The target is a flavodoxin family protein from Clostridioides. Its binding site is a mostly helical surface where tyrosines and histidines lie among charged side chains, and the binder is a 72-residue miniprotein. No binder described here has been made or assayed, so all structures and binding effects are predictions.

Target sequence: MFIIKKNIVAITGSNNANSKTKKVTDKILDEFIKLNSGYEYKNILVGDFNIKYCIGCQKCFKNGFCEMDNFDNFTSIREDMKNADIIIFTSPVYVDNVSGIMKTFLDRLSYQCHILSFSGKLGFTLAVGDQGGTEKVNEHLDSMLKHLGVKVLSSYSFLNINDSIYEKTSLIAKDILKKTQENYGYSNYYLERLFKAYKVEYISEAYKNKISKHNEIKFWNQNWIKKTDSFQEFAIKKRSIDHDFTEK

Starting binder sequence: MSLKERLEVLADVMDESGGFDEGLKRLFFDAIIASFAKAYGPDDPRTQELREIRKKAYKQMVRDIRAAAARL

Backbone model:
């Protein structure tokens, strides 16, 4: 009997392998997999991938891909996220916000939000700050994940002035375990409302003549989506469909 | 889903998101305005109100969408 491990993908908004955010994230996840050997993890430093800036052209909304994918390594990060069971967004606090490299990465995902591309996944956020500012960072990361269709179970702060990397990371790892074990399904109140809004508006008769011409309108007008009445059902079907397509 | 419910859901999602990009905002408003025009007529005050709401600043949009829904 083969044991298939579940995958955690952490996206760390740093370009430095020695970053405190990377070290804190790795320590949390090392502790987590000791508590649950059914998982493995990959911690992606965004800075290693030469991510080109979004230029705001909006072509990806219509075409279903970003042309910058031809000039950087963003596609490999997106594929890792697609194959993940848990996605974790992590960032240091830079000038009261996420790091610039994290923001660069997040901007490149905007069209994925319009089609809830990562539905059927669980999520967490982590902000690492000196004395504060982690709440706003976590709010931004949480907002991004849930608009990608991810069910965010918790958000965490690590404050360098107050937190021990040994004690705080162990507490966070145990909480991730608890939240994951207690979790049922892939939906919540906000995701149900978000799915309902997107489905109703994209399937509108107003867009009947644009279905073949616009990737997002085409996506939402697929029969399997039209026949889906909840985000929970959508997330389950999305996981099944993604598995079939990734088998090639 | 009723038109009232669509407005309520739209306002809640817009409020929670902190801001739709211009592409989503246009798509959603075009869709719901078309639905109001079909239900009430293109010149009905309720349909015209939605056209005016789409011109407003984001926070005012959310407030005015909720007010419009409450009147349905």
């Amino acid at each position: 009997m083969f044991i298939i491990k579940k995958n955690i993908v952490a996206i760390t908004g740093s370009n430095n392998a020695n970053s405190k955010t990377k070290k804190v994230t790795d320590k949390i996840l090392d502790e987590f997999i000791k508590l649950n050997s059914g998982y493995e993890y990959k911690n992606i430093l965004v800075g290693d991938f030469n991510i080109k800036y979004c230029i705001g052209c909006q072509k990806c909304f219509k075409n279903g891909f970003c042309e910058m994918d031809n000039f950087d390594n963003f596609t490999s990060i997106r594929e890792d996220m697609k194959n993940a069971d848990i996605i974790i967004f992590t960032s240091p606090v830079y000038v009261d916000n996420v790091s610039g490299i994290m923001k660069t990465f997040l901007d490149r995902l905007s069209y994925q939000c319009h089609i809830l591309s990562f539905s059927g996944k669980l999520g967490f956020t982590l902000a690492v700050g000196d004395q504060g500012g982690t709440e706003k960072v976590n709010e931004h990361l949480d907002s991004m994940l849930k608009h990608l269709g991810v069910k965010v179970l918790s958000s965490y702060s690590f404050l360098n002035i107050n937190d021990s990397i040994y004690e705080k990371t162990s507490l966070i790892a145990k909480d991730i375990l608890k939240k994951t074990q207690e979790n049922y399904g892939y939906s919540n109140y906000y995701l149900e409302r978000l799915f309902k809004a997107y489905k109703v508006e994209y399937i509108s008769e107003a867009y009947k003549n644009k279905i073949s011409k616009h990737n997002e309108i085409k996506f939402w007008n697929q029969n399997w989506i039209k026949k889906t009445d909840s985000f929970q059902e959508f997330a389950i079907k999305k996981r099944s469909i993604d598995h079939d397509f990734t088998e090639k | 889903m009723s038109l009232k419910e669509r407005l309520e859901v739209l306002a809640d999602v817009m409020d929670e998101s902190g801001g739709f990009d211009e592409g989503l905002k246009r798509l959603f408003f075009d869709a719901i305005i078309a639905s109001f025009a079909k239900a009430y007529g293109p010149d009905d005050p309720r349909t015209q109100e939605l056209r005016e709401i789409r011109k407003k600043a984001y926070k005012q949009m959310v407030r005015d969408i909720r007010a419009a829904a409450a009147r349905l």

In the starting model, the binder's first helix runs along target Tyr190, Arg193, Ala197 and Val200. A loop passes target His114 and His147, and the second helix lies against target Tyr198, Glu201, Tyr202 and Tyr207. Each step makes one or two swaps in the best design so far and is compared with it.

## Step 1: Arg26→Ile

The short version for Arg26→Ile, in the binder's second helix: likely much worse binding. Arg26 only grazes target Tyr207, yet with isoleucine the binder has no reliable placement on the target. So slight a contact does not explain the result. The starting design stays.

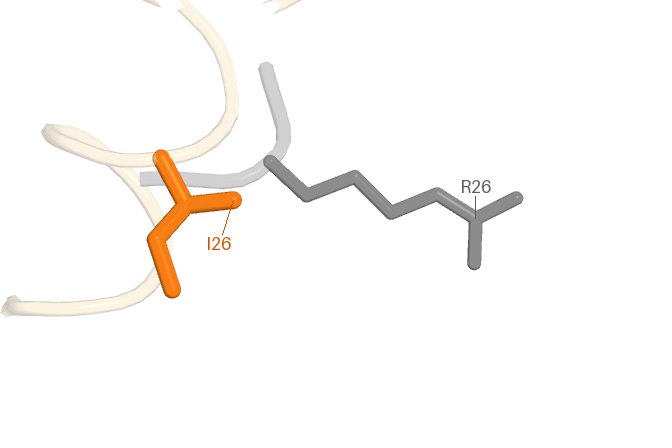
Arg26→Ile laid onto the earlier pose, with the old side chain gray and the new one orange; target residues, blue in these close-ups, are too distant to appear. Only one of the repeated predictions is pictured each time, with dashes for its possible hydrogen bonds; the text follows the consensus of the predictions, so the two can differ.

## Step 2: Glu8→Lys and Val13→Ala

These two swaps in the first helix are predicted to be strongly favorable for binding. Glu8 brushes target Arg193, whereas Lys8 has no lasting contact. Val13 rests against target Arg193 and Leu194, while the smaller Ala13 only skims Arg193 and Ala197.

Nearby, binder Glu16 trades its salt bridge with target Lys146 for one with Arg193, and binder Ser17 gains a hydrogen bond to target His147. Binder Val9 moves from target Arg193 to Lys196, which binder Met1 releases. A smaller residue at 13 may let the helix settle differently, but neither swap is tried alone. Both are carried forward.

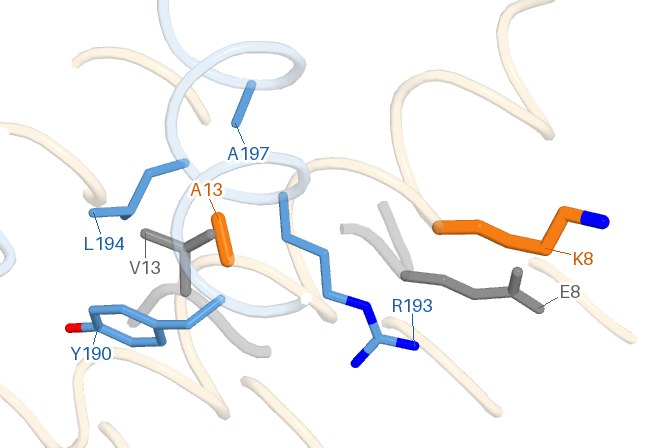
Val13→Ala and Glu8→Lys, with target Tyr190, Arg193, Leu194 and Ala197.

## Step 3: Glu16→Phe and Phe28→Met

For Glu16→Phe in the first helix and Phe28→Met in the second, the predicted outcome is a loss of affinity. Phe16 still lies against target Tyr190 and Arg193 but cannot form the glutamate's salt bridge. Met28 keeps the contacts of Phe28 with target Tyr198, Glu201 and Tyr202, though without a ring to set against the tyrosines. Either change could outweigh the relief of binder Arg66 no longer sitting near the like-charged target Arg193. Neither is kept.

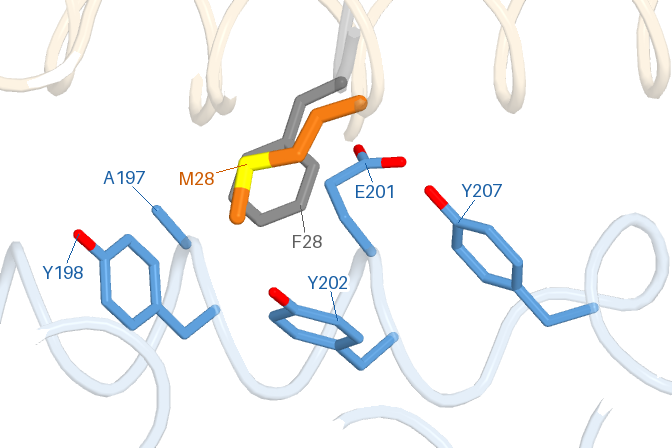
Phe28→Met, with target Ala197, Tyr198, Glu201, Tyr202 and Tyr207.

## Step 4: Phe20→Leu

The Phe20→Leu variant, modelled against the target, shows a large loss in affinity. Phe20 sits in the loop between the first two helices and presses on target Ser143, Met144 and His147. With leucine, no dependable bound arrangement emerges. A broad, flat ring plausibly fits this patch better than a smaller, branched side chain, and Phe20 stays.

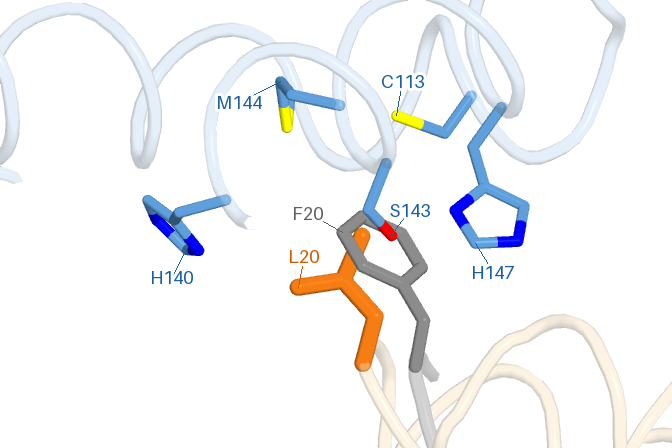
Phe20→Leu, with target Cys113, His140, Ser143, Met144 and His147.

## Step 5: Ala57→Pro

The Ala57→Pro swap, in a later loop of the binder, is expected to boost affinity. Neither residue makes lasting contact with the target, so the interface offers no explanation. Proline restricts the backbone and might steady the loop. The swap joins the best design so far.

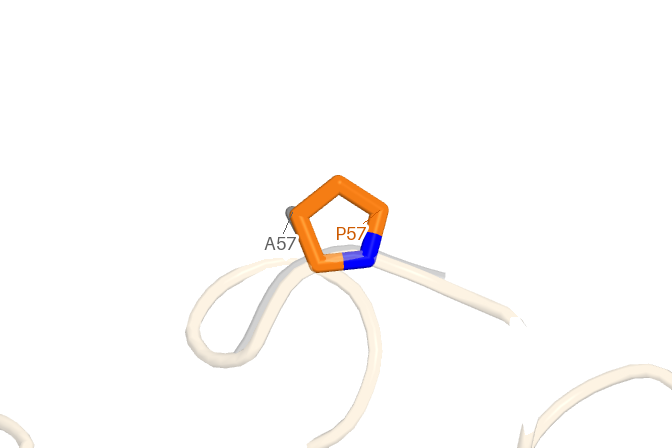
Ala57→Pro, with no target residue near enough to be drawn.

## Step 6: Asp12→Asn and Ile32→Leu

With Asp12→Asn in the first helix and Ile32→Leu in the second, predicted affinity falls. Asn12 lies against target Arg193 as the aspartate does, but offers it no opposite charge. Ile32 rests on target Glu201, which Leu32 hardly reaches. Weaker charge attraction, looser packing or both may be responsible, and the pair is dropped.

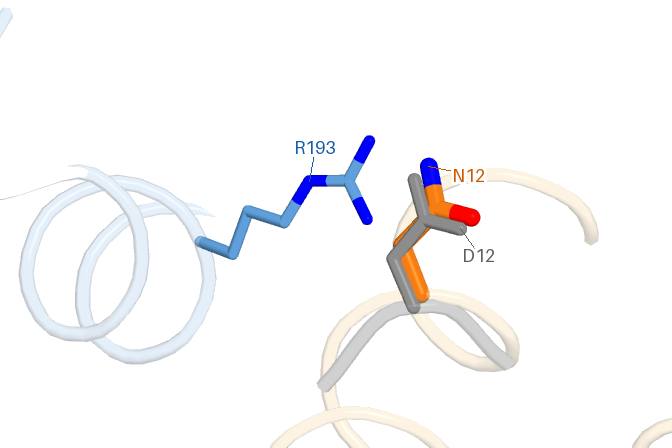
Asp12→Asn, with target Arg193.

## Step 7: Phe20→Thr and Asp21→Glu

The short version for the loop swaps Phe20→Thr and Asp21→Glu: likely much worse binding. Thr20 forms a hydrogen bond to target Ser143 and touches His147, but gives up Met144. Glu21 keeps the aspartate's hydrogen bond to target His114, adds one to Ser110, and reaches Cys113 and His147.

The binder shifts, and its Glu16 loses packing against target Arg193 while its Ser17 loses the bond to His147. The new polar contacts apparently cannot make up for the missing ring and altered pose. Neither swap is kept.

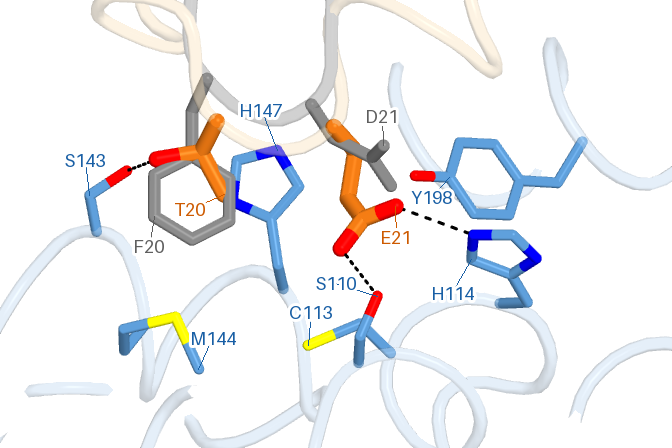
Phe20→Thr and Asp21→Glu, with target Ser110, His114, Ser143, Met144 and His147 among the residues drawn.

## Step 8: Phe20→Leu

Phe20→Leu, now in the design carrying Pro57, is predicted to be unfavorable for binding. Leucine touches the same target residues as phenylalanine: Ser143, Met144 and His147. However, binder Glu16 no longer rests on target Tyr190 and Arg193, and binder Ser17 loses its hydrogen bond to His147. The ring may help seat the adjoining helix, and it is retained.

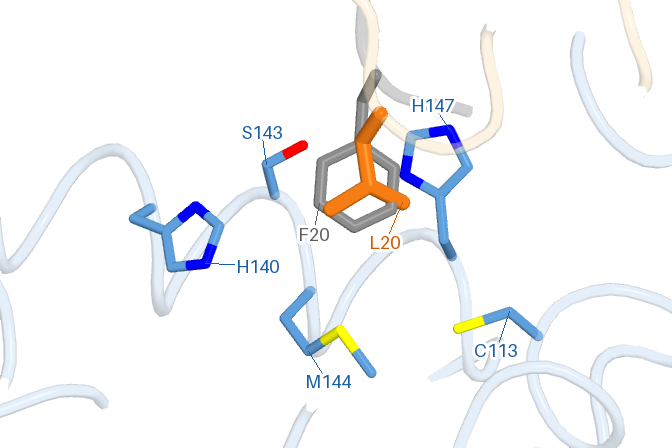
Phe20→Leu, with target Cys113, His140, Ser143, Met144 and His147.

## Step 9: Leu24→Phe and Lys25→Gln

For these neighboring swaps in the second helix, the predicted outcome is a large loss of affinity. Phe24 adds target Tyr202 to the contacts Leu24 makes with His114 and Tyr198. Gln25 gives up the lysine's hydrogen bond to target His147 and only brushes His147, Leu194 and Tyr198. The lost bond, the lost charge or crowding by the larger ring could each contribute. The best design so far is unchanged.

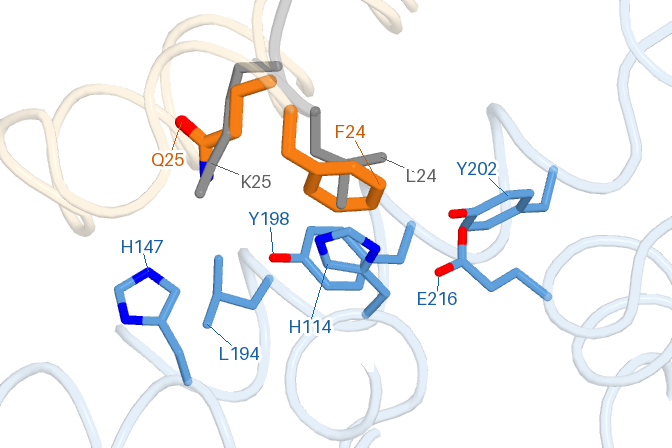
Leu24→Phe and Lys25→Gln, with target His114, His147, Leu194, Tyr198, Tyr202 and Glu216.

## Step 10: Val9→Leu and Phe20→Asp

The variant with Val9→Leu in the first helix and Phe20→Asp in the loop shows a large loss in modelled affinity. Beforehand, Val9 lies against target Lys196 and Ala197, and Phe20 covers Ser143, Met144 and His147. Afterward, the binder cannot be placed with confidence. A small charged group is probably a poor substitute for the ring, although the longer Leu9 may also interfere. Both are discarded.

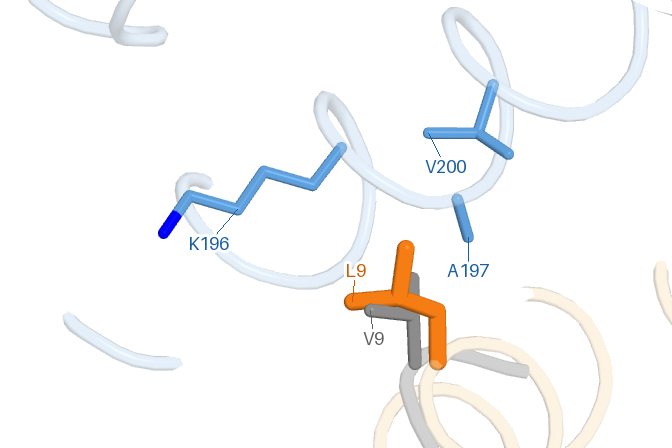
Val9→Leu, with target Lys196, Ala197 and Val200.

## Step 11: Glu16→Asp and Ser35→Asp

Together, Glu16→Asp in the first helix and Ser35→Asp in the second are expected to boost affinity. The shorter Asp16 keeps the salt bridge to target Arg193 and the contact with Tyr190, but sheds packing against Tyr189 and Arg193. Ser35 has no lasting partner, whereas Asp35 lightly touches target Ser204 and Ala206. Aspartate may hold the salt bridge with less flexibility, but the gain cannot be assigned to either swap. Both are carried forward.

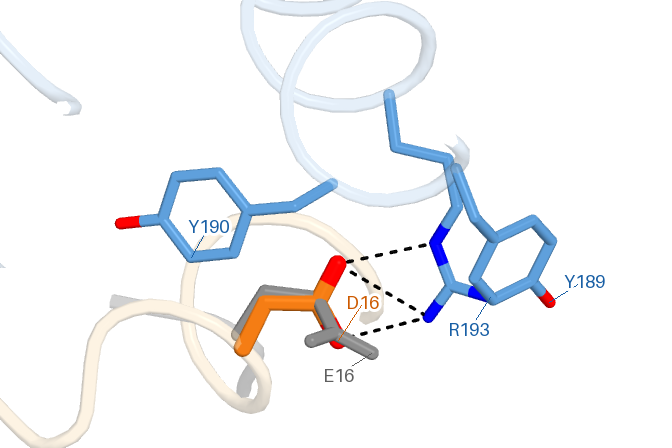
Glu16→Asp, with target Tyr189, Tyr190 and Arg193.

## Step 12: Phe20→Leu

With Phe20→Leu introduced into this updated design, predicted affinity falls sharply. Leu20 keeps all three of the ring's partners and adds a backbone hydrogen bond to target Ser143. Binder Asp15 picks up target Lys146 and Tyr190, and binder Asp21 bonds to target His147.

In exchange, binder Asp16 loses target Tyr190 and its salt bridge to Arg193, and binder Ser17 loses its bond to His147. The rearranged contacts seem a poor trade for the originals, and Phe20 remains.

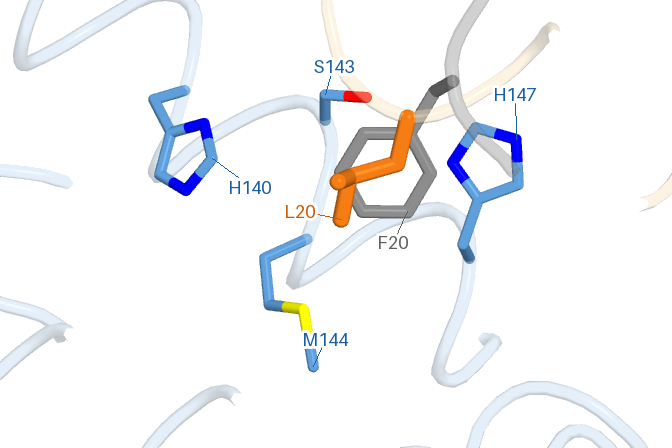
Phe20→Leu, with target His140, Ser143, Met144 and His147.

## Step 13: Leu27→Asp

The short version for Leu27→Asp, in the second helix: likely little or no change in binding. Leu27 only skims target Tyr207 and Lys210, while Asp27 rests on Tyr207 and forms a salt bridge with target Lys213. At the edge of the site, such a bridge may gain little over contact with water. The swap is not adopted.

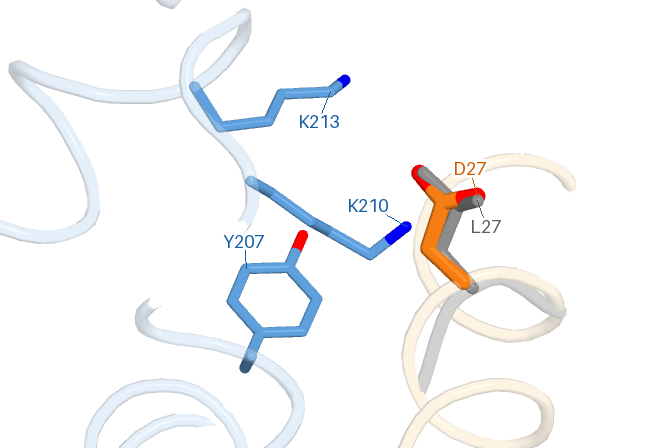
Leu27→Asp, with target Tyr207, Lys210 and Lys213.

## Step 14: Met1→Tyr and Val9→Ala

Met1→Tyr at the binder's N-terminus and Val9→Ala in the first helix are together predicted to be about neutral for binding. Tyr1 lies on target Val200 as methionine does, and Ala9 keeps the valine's contacts with target Lys196 and Ala197. Binder Asp35 gains packing against target Ala206 and a hydrogen bond to its backbone. Both positions appear tolerant, although opposing effects could cancel. The pair is not kept.

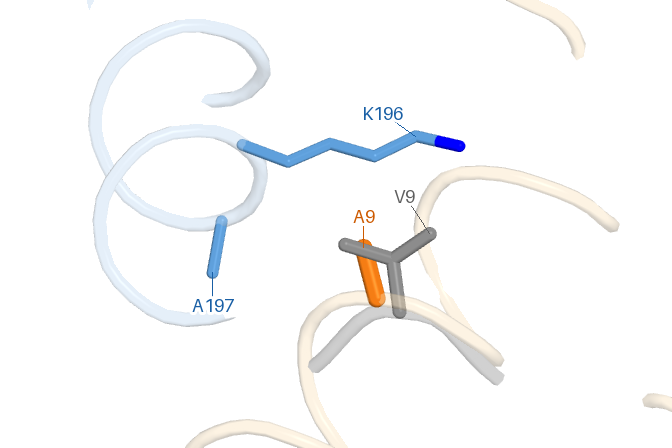
Val9→Ala, with target Lys196 and Ala197.

## Step 15: Lys8→Glu and Phe20→Leu

For Lys8→Glu in the first helix and Phe20→Leu in the loop, the predicted outcome is a loss of affinity. Neither residue at 8 holds a target contact, and Leu20 still meets target Ser143, Met144 and His147. These contacts do not explain the loss, but Leu20 is the likelier cause, given how it fares alone. Both swaps are dropped.

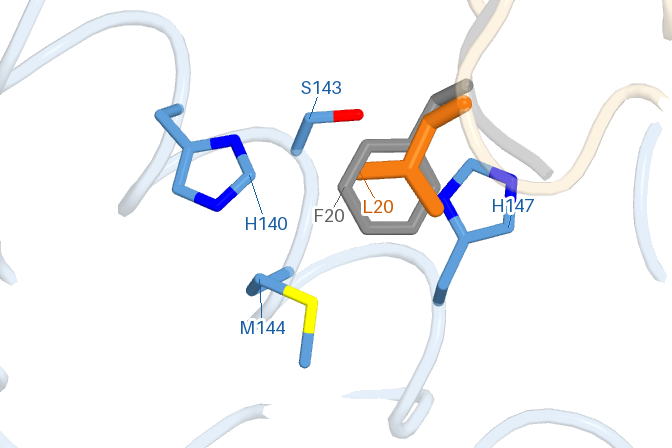
Phe20→Leu, with target His140, Ser143, Met144 and His147.

## Step 16: Phe20→Leu and Leu27→Asp

Modelled against the target, the variant with Phe20→Leu in the loop and Leu27→Asp in the second helix shows a loss in affinity. Leu20 keeps target Ser143 and Met144 but lets go of His147, which now bonds to binder Asp21. Asp27 merely brushes target Tyr207, without the leucine's light touch on Lys210. Binder Asp12 and Asp16 both lose their salt bridges to target Arg193, and Asp16 also leaves Tyr190. Since Leu27→Asp alone is about neutral, the loss probably comes from Leu20. Neither is kept.

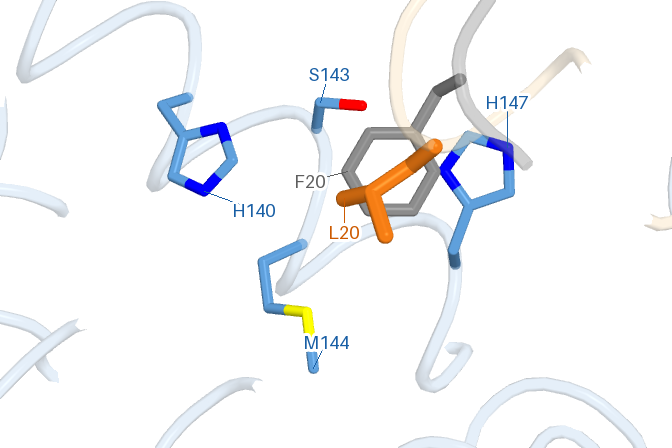
Phe20→Leu, with target His140, Ser143, Met144 and His147.

## The final design

The best design overall comes from step 11 and carries Glu8→Lys, Val13→Ala, Glu16→Asp, Ser35→Asp and Ala57→Pro. It is predicted to bind far better than the start, and its interface is modelled with confidence.

Final binder sequence: MSLKERLKVLADAMDDSGGFDEGLKRLFFDAIIADFAKAYGPDDPRTQELREIRKKPYKQMVRDIRAAAARL

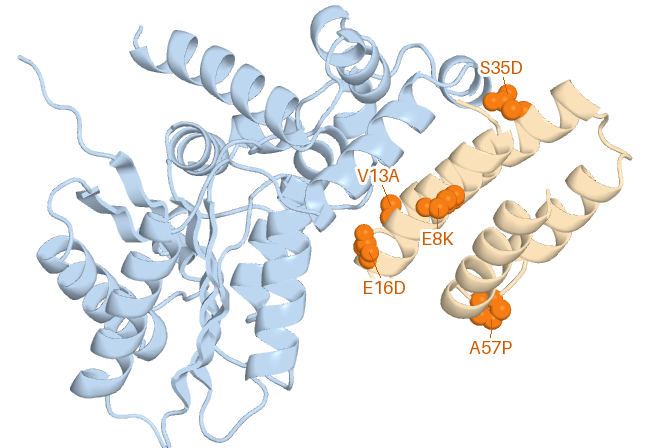
The final complex, with the target pale blue, the binder pale orange and the side chains that differ from the start as orange spheres.

## What the target wants

The predictions most clearly favor phenylalanine at binder position 20, against target Ser143, Met144 and His147. Every variant with leucine, threonine or aspartate there fares worse, even when new contacts appear. They also favor acidic residues at binder 12 and 16, facing target Arg193, and a small residue at 13, although this evidence comes from paired swaps.

In the preferred model, binder Ser17 and Lys25 form hydrogen bonds to target His147, and binder Asp21 forms one to His114. Binder Leu24 and Phe28 supply nonpolar surface against target Tyr198 and Tyr202, with binder Ala31 on Tyr207 and binder Ile32 and Arg6 at Glu201. Binder positions 1, 9 and 27 appear to accept some variation.

The predictions favor keeping binder Arg26 and Pro57 as well, for reasons the contacts leave unclear. They argue against replacing the ring at 20, removing the negative charges beside target Arg193, or adding contacts at the expense of the hydrogen bonds that binder Ser17 and Lys25 make to target His147.